The target was an HTH luxR-type domain-containing protein from Pseudomonadota, a family whose helix-turn-helix domains typically bind DNA. The binder was an 87-residue minibinder. The site posed a mixed problem: a greasy strip of aromatic, methionine, proline and leucine side chains, bordered by charges of both signs. A binder had to cover the strip without stranding its own charges beside like ones. Structures and outcomes alike were computed from modeled complexes of the two proteins; nothing here was measured.

Target sequence: METITRGKWTGHLGMLLAPRELEALLWVAQDLTTKEIARLMEVSPGTVANGIERVIHKLKAKRRMDAVMKAWDQKIISPLALPLPALSPCML

Starting binder sequence: MSEAERLALELLAVIRERAARSSGRDLEFHQFQIRPVEEALAALRASDWSDEEKLRQLKAYIEALAIVKNEGGKDNFNVGEEFKRLQ

A model of the two together, with the target as the first chain:
């Protein structure tokens, strides 16, 4: 399984979100503005805004923070801290 | 029980109480927070980390959770501030 990490968050490639969409959402999860994300990703703010709108639509979310919540719940993204055990053999 | 596990349990109790008194958007917000904190507690219990490392890991995780705002709801509960209060 392929992942990307941005700051303090990790995302899983090959799921619902395209790579650039996933990257943008990882920055949204860290409370960055569209302008800040655009600078980091070296694209226009409009490109970021459109990408976030696609994320919101794909996740059937109401707003950008709702999209973060839904992606986290679906295991598409997660914080880097406290990496969840995949299924501990001791717990099966 | 480590200090981190105790804090996670106490935080869960607070969030569950607020969820029990909430409806609509506020309820969705609190319900969202319950599962990540339950998973954090499970990870702390399963790890071989020292008590100090467990606390450091929990703090970073809760800070990440605290970024997620209650968009469109009325409850201003901040899980990060509650975590500090419980310490």
């Amino acid at each position: 399984m392929e992942t990307i990490t941005r700051g303090k968050w990790t995302g899983h490639l090959g799921m619902l979100l395209a790579p650039r969409e996933l990257e943008a959402l990882l920055w949204v999860a860290q409370d960055l503005t569209t302008k800040e994300i655009a600078r980091l990703m070296e694209v226009s703010p409009g490109t970021v805004a459109n990408g976030i709108e696609r994320v919101i639509h794909k996740l059937k979310a109401k707003r950008r923070m709702d999209a973060v919540m839904k992606a986290w719940d679906q295991k598409i993204i997660s914080p880097l801290a406290l990496p969840l055990p995949a299924l501990s053999p001791c717990m099966l | 029980m480590s200090e981190a596990e105790r804090l996670a349990l106490e935080l869960l109790a607070v969030i569950r109480e607020r969820a029990a008194r909430s409806s609509g958007r506020d309820l969705e917000f609190h319900q969202f927070q319950i599962r990540p904190v339950e998973e954090a507690l499970a990870a702390l219990r399963a790890s071989d980390w020292s008590d100090e490392e467990k606390l450091r890991q929990l703090k970073a995780y809760i800070e990440a959770l605290a970024i997620v705002k209650n968009e469109g709801g009325k409850d201003n509960f901040n899980v990060g501030e509650e975590f500090k209060r419980l310490q």

On the target, M69 and W72 formed the helical part of the greasy strip, and P79, A81 and L82 continued it. K62, R63, D66 and D73 supplied charge nearby, and D31 lay at another edge. In the starting model, the binder's helix 2 placed F32 on M69 and W72, while Y61 on helix 3 reached W72, P79, A81 and L82. Each trial below was compared with the template, meaning the best design so far.

## Trial 1: F32V/A40R/Y61F

Applied to the template, F32V/A40R/Y61F was predicted to disfavor binding strongly. On helix 2, V32 kept M69 but lost the target's W72, and R40 made only faint contact with L82 and P83, much as A40 had with L82. On helix 3, F61 held W72 but not P79, A81 or L82. The modeled pose shifted, and the binder's L44 and W49 also came off L82. Valine's smaller, non-aromatic side chain probably covered less of the greasy strip, but the three edits were not separated. The template stayed as it was.

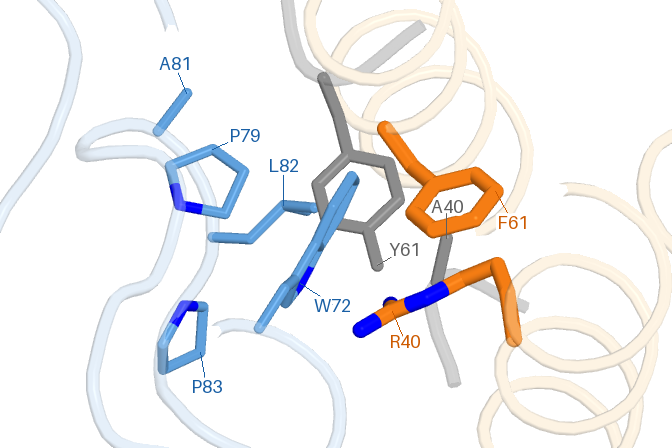
Close-up of Y61F and A40R near target residues W72, P79, A81, L82 and P83, with the old side chains gray, the new ones orange and the target blue. These views use one predicted model apiece and draw its polar contacts as dashes; the text follows the consensus of the predictions, so the two can differ.

## Trial 2: I67N

The I67N variant's affinity for the target was estimated to be higher than that of the template. Position 67, near the end of helix 3, touched the target's Q30 and D31 both before and after the edit. Asparagine probably suited these polar neighbors better than greasy isoleucine did. Elsewhere, the binder's V68 gained M65, while F32 lost W72 and E71 lost one of its two hydrogen bonds, the one to the backbone of D66. N67 was carried forward.

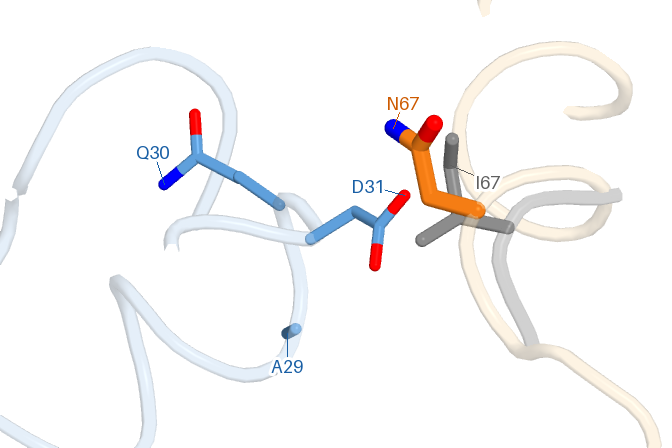
Close-up of I67N beside target residues A29, Q30 and D31.

## Trial 3: A40F/A43N

The A40F/A43N variant's predicted affinity probably sank far below the template's. Both alanines sat on helix 2, lightly touching the target's L82, with A43 also near L84. F40 and N43 each made firmer contact with L82, yet the binder's L44 and Y61 lost theirs. New salt bridges joined R25 to D66 and E63 to K8, but the one from E28 to K62 disappeared. The larger side chains may have crowded out existing contacts with L82; which edit mattered more is unknown. The template did not change.

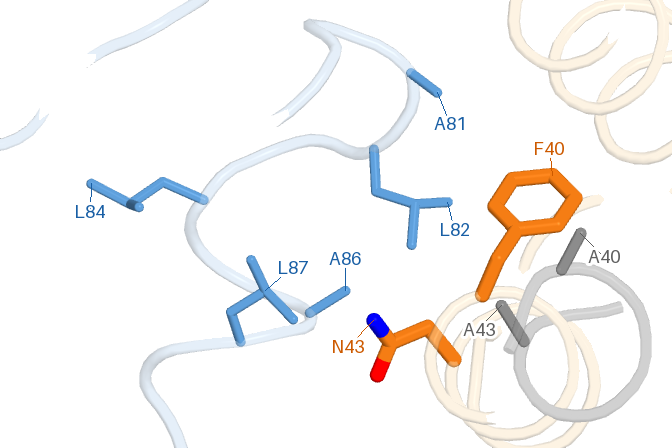
Close-up of A43N and A40F near target residues A81, L82, L84, A86 and L87.

## Trial 4: E10A

The E10A variant showed essentially unchanged predicted binding to the target. Position 10 lay on helix 1, where neither glutamate nor alanine had a lasting contact with the target. The binder's N67 lost its contact with D31 in this model, though it kept Q30. With no partner at position 10, the loss of a charge there probably mattered little. E10 was retained in the template.

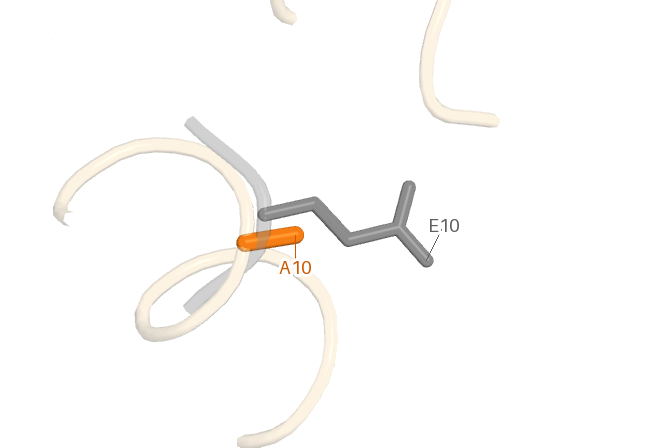
Close-up of E10A, with no target residue close enough to be drawn.

## Trial 5: E28L/W49L/V68N

Applied to the template, E28L/W49L/V68N was predicted to disfavor binding strongly. Before the edit, E28 on helix 2 formed salt bridges with the target's K62 and R63. In the binder's loops, W49 covered L82 and P83, and V68 covered M65 and M69. The model of the variant was too uncertain for its new contacts to be read. Leucine at 28 could not replace glutamate's negative charge, a plausible part of the loss, but the edits were never tested apart. The template was kept.

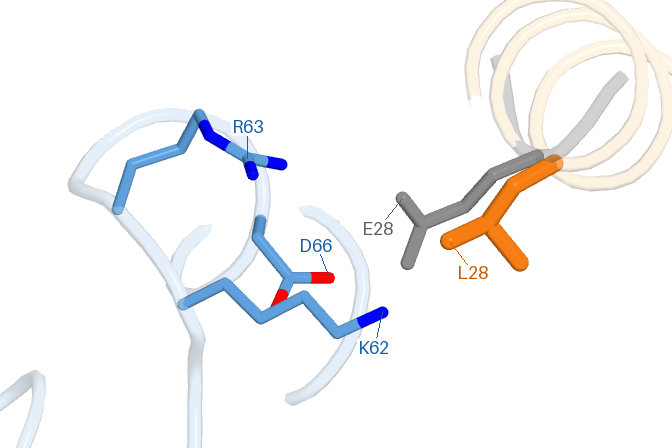
Close-up of E28L, laid onto the earlier design's pose, near target residues K62, R63 and D66.

## Trial 6: F32V/Q57R/Y61A

The F32V/Q57R/Y61A variant's affinity for the target was estimated to be far lower than that of the template. F32 had rested on D66 and M69, and Y61 on W72, P79, A81 and L82. Between them in reach, Q57 on helix 3 hydrogen-bonded to the backbone of L82 and touched its side chain. No dependable interface was modeled for the variant. Replacing two aromatic rings with small side chains probably cost greasy coverage, though the share owed to each edit could not be told. All three edits were dropped.

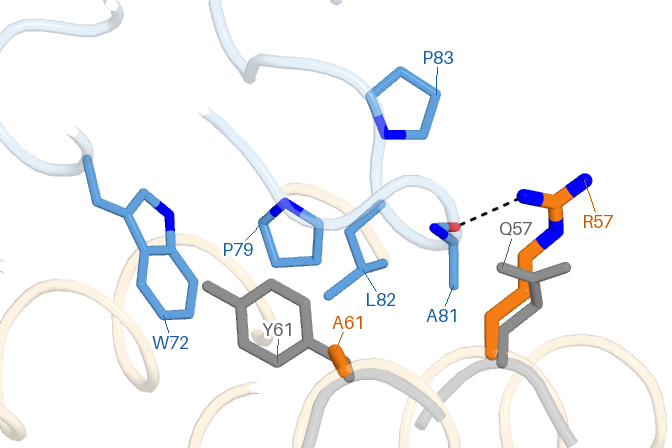
Close-up of Y61A and Q57R near target residues W72, P79, A81, L82 and P83.

## Trial 7: Q57R/A60E/G80Q

The Q57R/A60E/G80Q variant's predicted affinity probably stayed level with the template's. R57 still contacted the target's L82, while its hydrogen bond moved to the backbone of A81. E60, also on helix 3, touched A81 as faintly as A60 had, and position 80 on helix 4 had no steady contact either way. Arginine is polar and long enough to keep a hydrogen bond here, which may be why the swap was tolerated. The template remained in place.

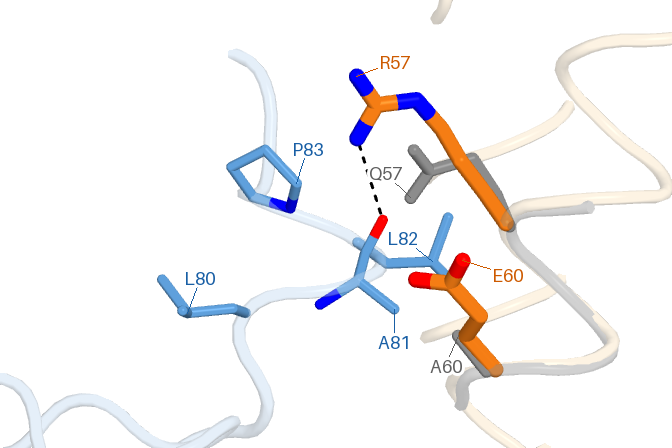
Close-up of Q57R and A60E near target residues L80, A81, L82 and P83.

## Trial 8: Q57L

The Q57L variant showed reduced predicted binding to the target. Q57 had combined a hydrogen bond to the backbone of L82 with contact to that residue; L57 only brushed A81. The binder's L44 and W49 also lost L82, and Y61 lost P79, while E63 gained a salt bridge with K8. Leucine's side chain cannot hydrogen-bond, so the polar link was probably missed even beside a greasy residue. Q57 stayed.

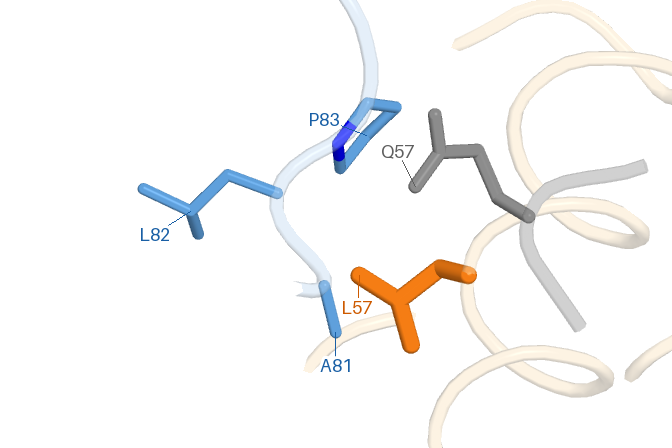
Close-up of Q57L near target residues A81, L82 and P83.

## Trial 9: F29H/F32W

Applied to the template, F29H/F32W was predicted to favor binding. Both positions were on helix 2. F29 had no steady partner, and H29 made only faint contact with the target's M69. F32 had touched D66 and M69; W32 covered M69 and W72 and hydrogen-bonded to D73. The binder's V68 exchanged M65 for the target's own V68 and W72. Tryptophan offers both an aromatic surface and hydrogen-bonding ability, which probably suited this mixed patch, though F29H was not tested alone. Both edits entered the template.

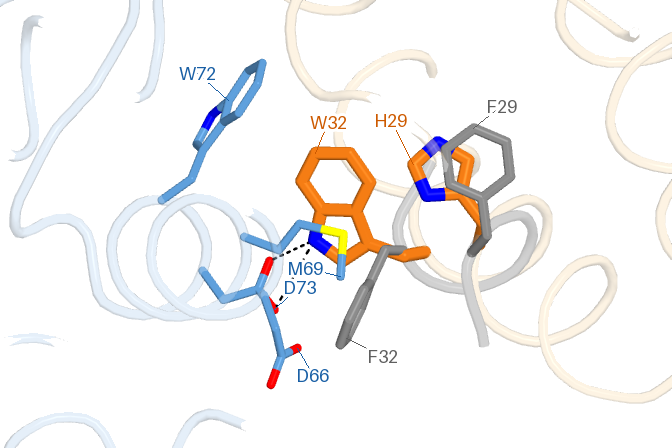
Close-up of F32W and F29H near target residues D66, M69, W72 and D73.

## Trial 10: E10A

The E10A variant's affinity for the target was estimated to be close to that of the template. This repeated the helix 1 edit of trial 4 on the newer design. Again neither side chain had a steady target contact, and no other contact changed. The position was probably too remote for its charge to matter much. The template kept E10.

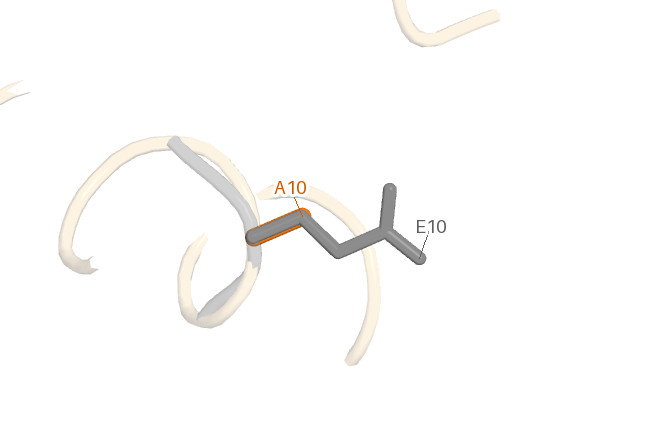
Close-up of E10A on the newer design, with no target residue close enough to be drawn.

## Trial 11: E10A/W32F/P36K

The E10A/W32F/P36K variant's predicted affinity probably rose above the template's. F32 gave up tryptophan's hydrogen bond to D73 but still contacted that residue, along with M69 and W72. One turn along helix 2, K36 kept P36's contact with W72 and added a salt bridge with D73. E28 no longer sat close to D66, a like charge, but E39 lost its salt bridge with K75 and the binder's K69 lost D31. Lysine's positive charge was probably useful beside D73, although W32F was not separated from it; E10A alone had changed little. All three edits were carried forward.

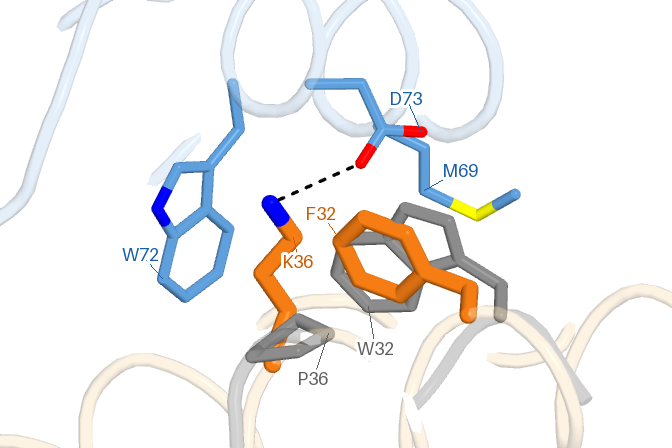
Close-up of W32F and P36K near target residues M69, W72 and D73.

## Trial 12: L65Y

The L65Y variant showed reduced predicted binding to the target. Position 65 on helix 3 touched the target's W72 with either side chain. The binder's V68 exchanged W72 for W9, A64 gained K8, and E39 regained its salt bridge with K75. These contacts do not explain the loss; tyrosine's extra bulk may have fitted poorly. The template retained L65.

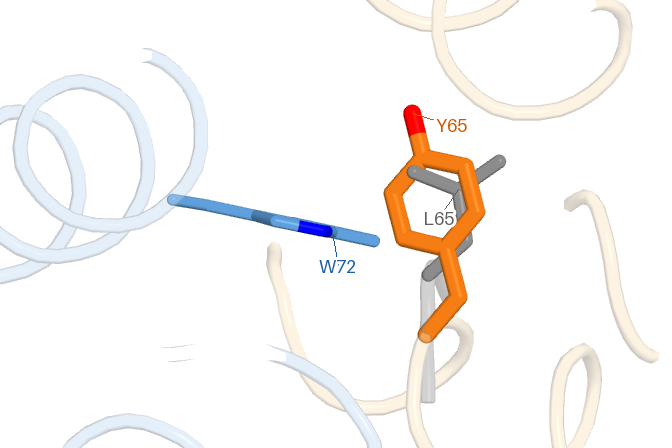
Close-up of L65Y near target residue W72.

## Trial 13: R25Q/H29Q/Y61F

Applied to the template, R25Q/H29Q/Y61F was predicted to be binding-neutral. On helix 2, R25 had sat near the target's like-charged R63; Q25 lightly touched K62 and R63. Q29 met M69 as faintly as H29 had. F61 kept all four of Y61's partners: W72, P79, A81 and L82. The binder's K69 gained D31, and the backbone of E71 formed a hydrogen bond with R63. Phenylalanine preserved the aromatic ring, which probably helped position 61 tolerate the change. None of the edits was adopted.

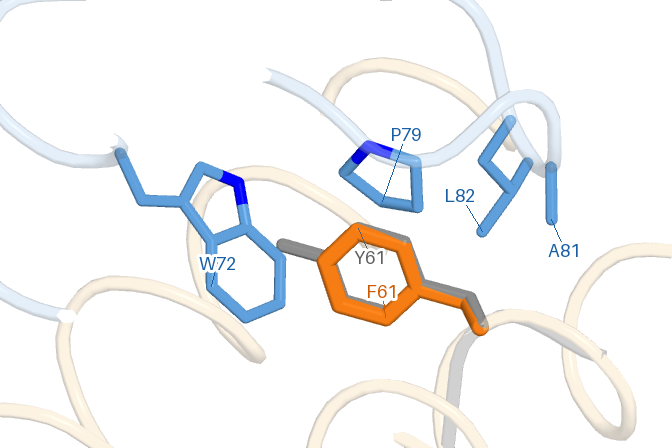
Close-up of Y61F near target residues W72, P79, A81 and L82.

## Trial 14: R25Y/L65I

The R25Y/L65I variant's affinity for the target was estimated to be close to that of the template. Y25 replaced a like charge near R63 with contact to M69, and I65 stayed on W72 as L65 had. The binder's F32 lost D73 and N67 lost Q30. Isoleucine is about as large and greasy as leucine, so position 65 probably changed little in character. The template was unaltered.

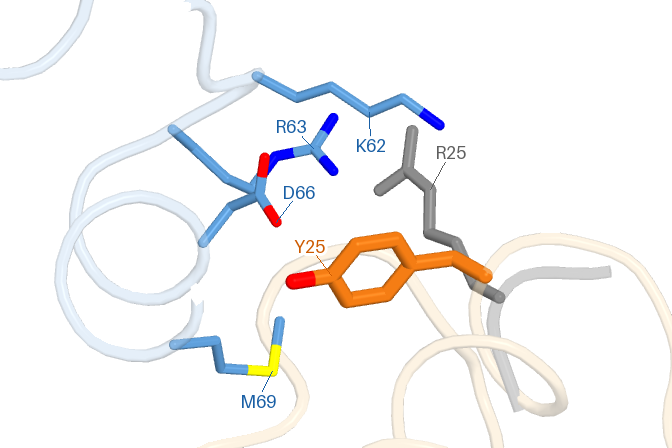
Close-up of R25Y near target residues K62, R63, D66 and M69.

## Trial 15: F32G/A40E

The F32G/A40E variant's predicted affinity probably sank far below the template's. F32 had contacted M69, W72 and D73, while A40 only grazed L82. The modeled complex was too unsure to show what replaced those contacts. Glycine has no side chain with which to cover the greasy patch, a likely contributor, but A40E came with it and may have added to the loss. F32 and A40 stayed.

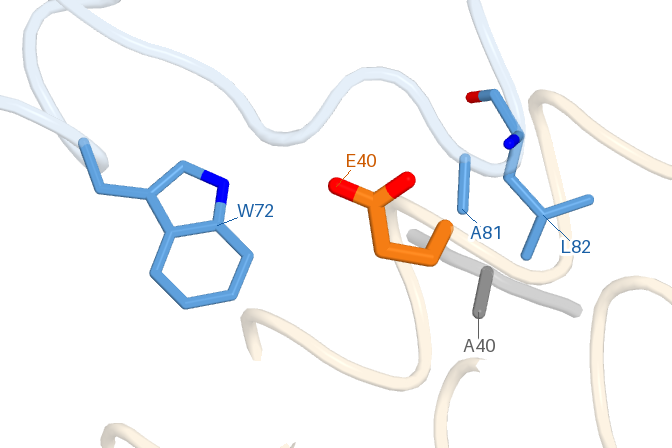
Close-up of A40E, laid onto the earlier design's pose, near target residues W72, A81 and L82.

## Trial 16: K36T/E39D/E71F

The K36T/E39D/E71F variant showed greatly reduced predicted binding to the target. T36 still touched W72 but lost K36's salt bridge with D73. D39, also on helix 2, gained one with K75, whereas E39 had sat near the like charge of D73. In the loop after helix 3, F71 kept R63 and M65 but lost E71's hydrogen bond to the backbone of M65. N67 also lost Q30 and D31. Uncharged threonine could not pair with D73, probably one cost among several that this trial could not separate. The template held.

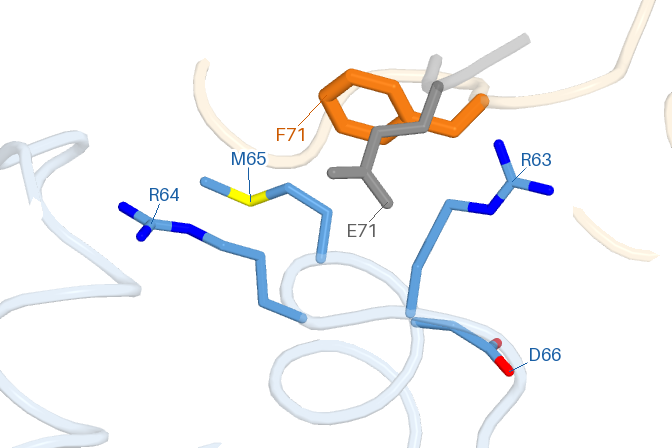
Close-up of E71F near target residues R63, R64, M65 and D66.

## Trial 17: K69R

Applied to the template, K69R was predicted to be binding-neutral. In the loop after helix 3, the binder's K69 had lightly touched the target's D31 and M65. R69 contacted D31 more firmly and formed a salt bridge with it. Both side chains carry a positive charge, so the swap probably changed little in kind; the added contact brought no predicted gain. K69 was kept.

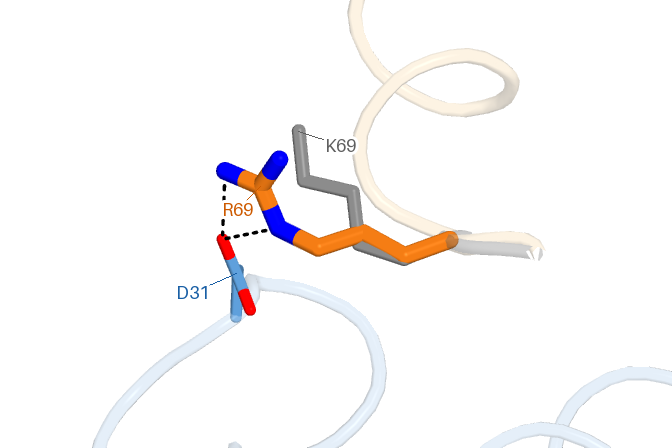
Close-up of K69R near target residue D31.

## The final design

The template from trial 11 was the overall best, and its affinity was predicted to be far higher than the starting design's. It differed by E10A, F29H, P36K and I67N; position 32 had passed through tryptophan and returned to phenylalanine.

Final binder sequence: MSEAERLALALLAVIRERAARSSGRDLEHHQFQIRKVEEALAALRASDWSDEEKLRQLKAYIEALANVKNEGGKDNFNVGEEFKRLQ

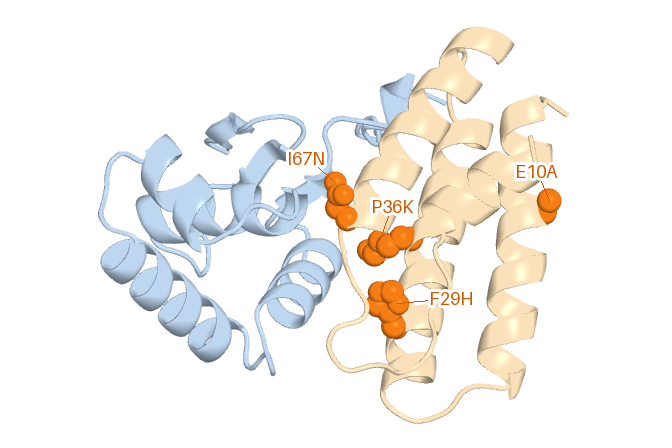
The whole final complex, with the target pale blue, the binder pale orange and the side chains that differ from the start shown as orange spheres.

## What this target wants from a binder

The predictions favor an aromatic side chain at binder position 32, over the target's M69 and W72. Phenylalanine and tryptophan both appeared in improved designs, while valine and glycine appeared only in heavily losing combinations. Position 61 also seems to want an aromatic ring across W72, P79, A81 and L82. Phenylalanine was tolerated there when those contacts held, but it also featured in one losing trio.

Polar needs sit beside the greasy ones. Position 57 favors a side chain that can hydrogen-bond to the backbone around A81 and L82: glutamine served, arginine was tolerated in a group, and leucine alone was worse. Asparagine at 67, near Q30 and D31, has the clearest support, because it was tested alone and improved on isoleucine. Lysine at 36 is favored for touching W72 and pairing with D73, but its evidence comes only from combined edits.

Position 65 favors a greasy, non-aromatic side chain against W72: leucine worked, isoleucine was tolerated alongside another edit, and tyrosine alone was worse. Small alanines at 40 and 43 look prudent near L82, since every larger replacement tried fell in a strongly losing combination, though none was tested alone. The same caution applies to replacing E28, W49, V68 or E71. Positions 10, 25 and 69 appear more forgiving, and effort there promises less.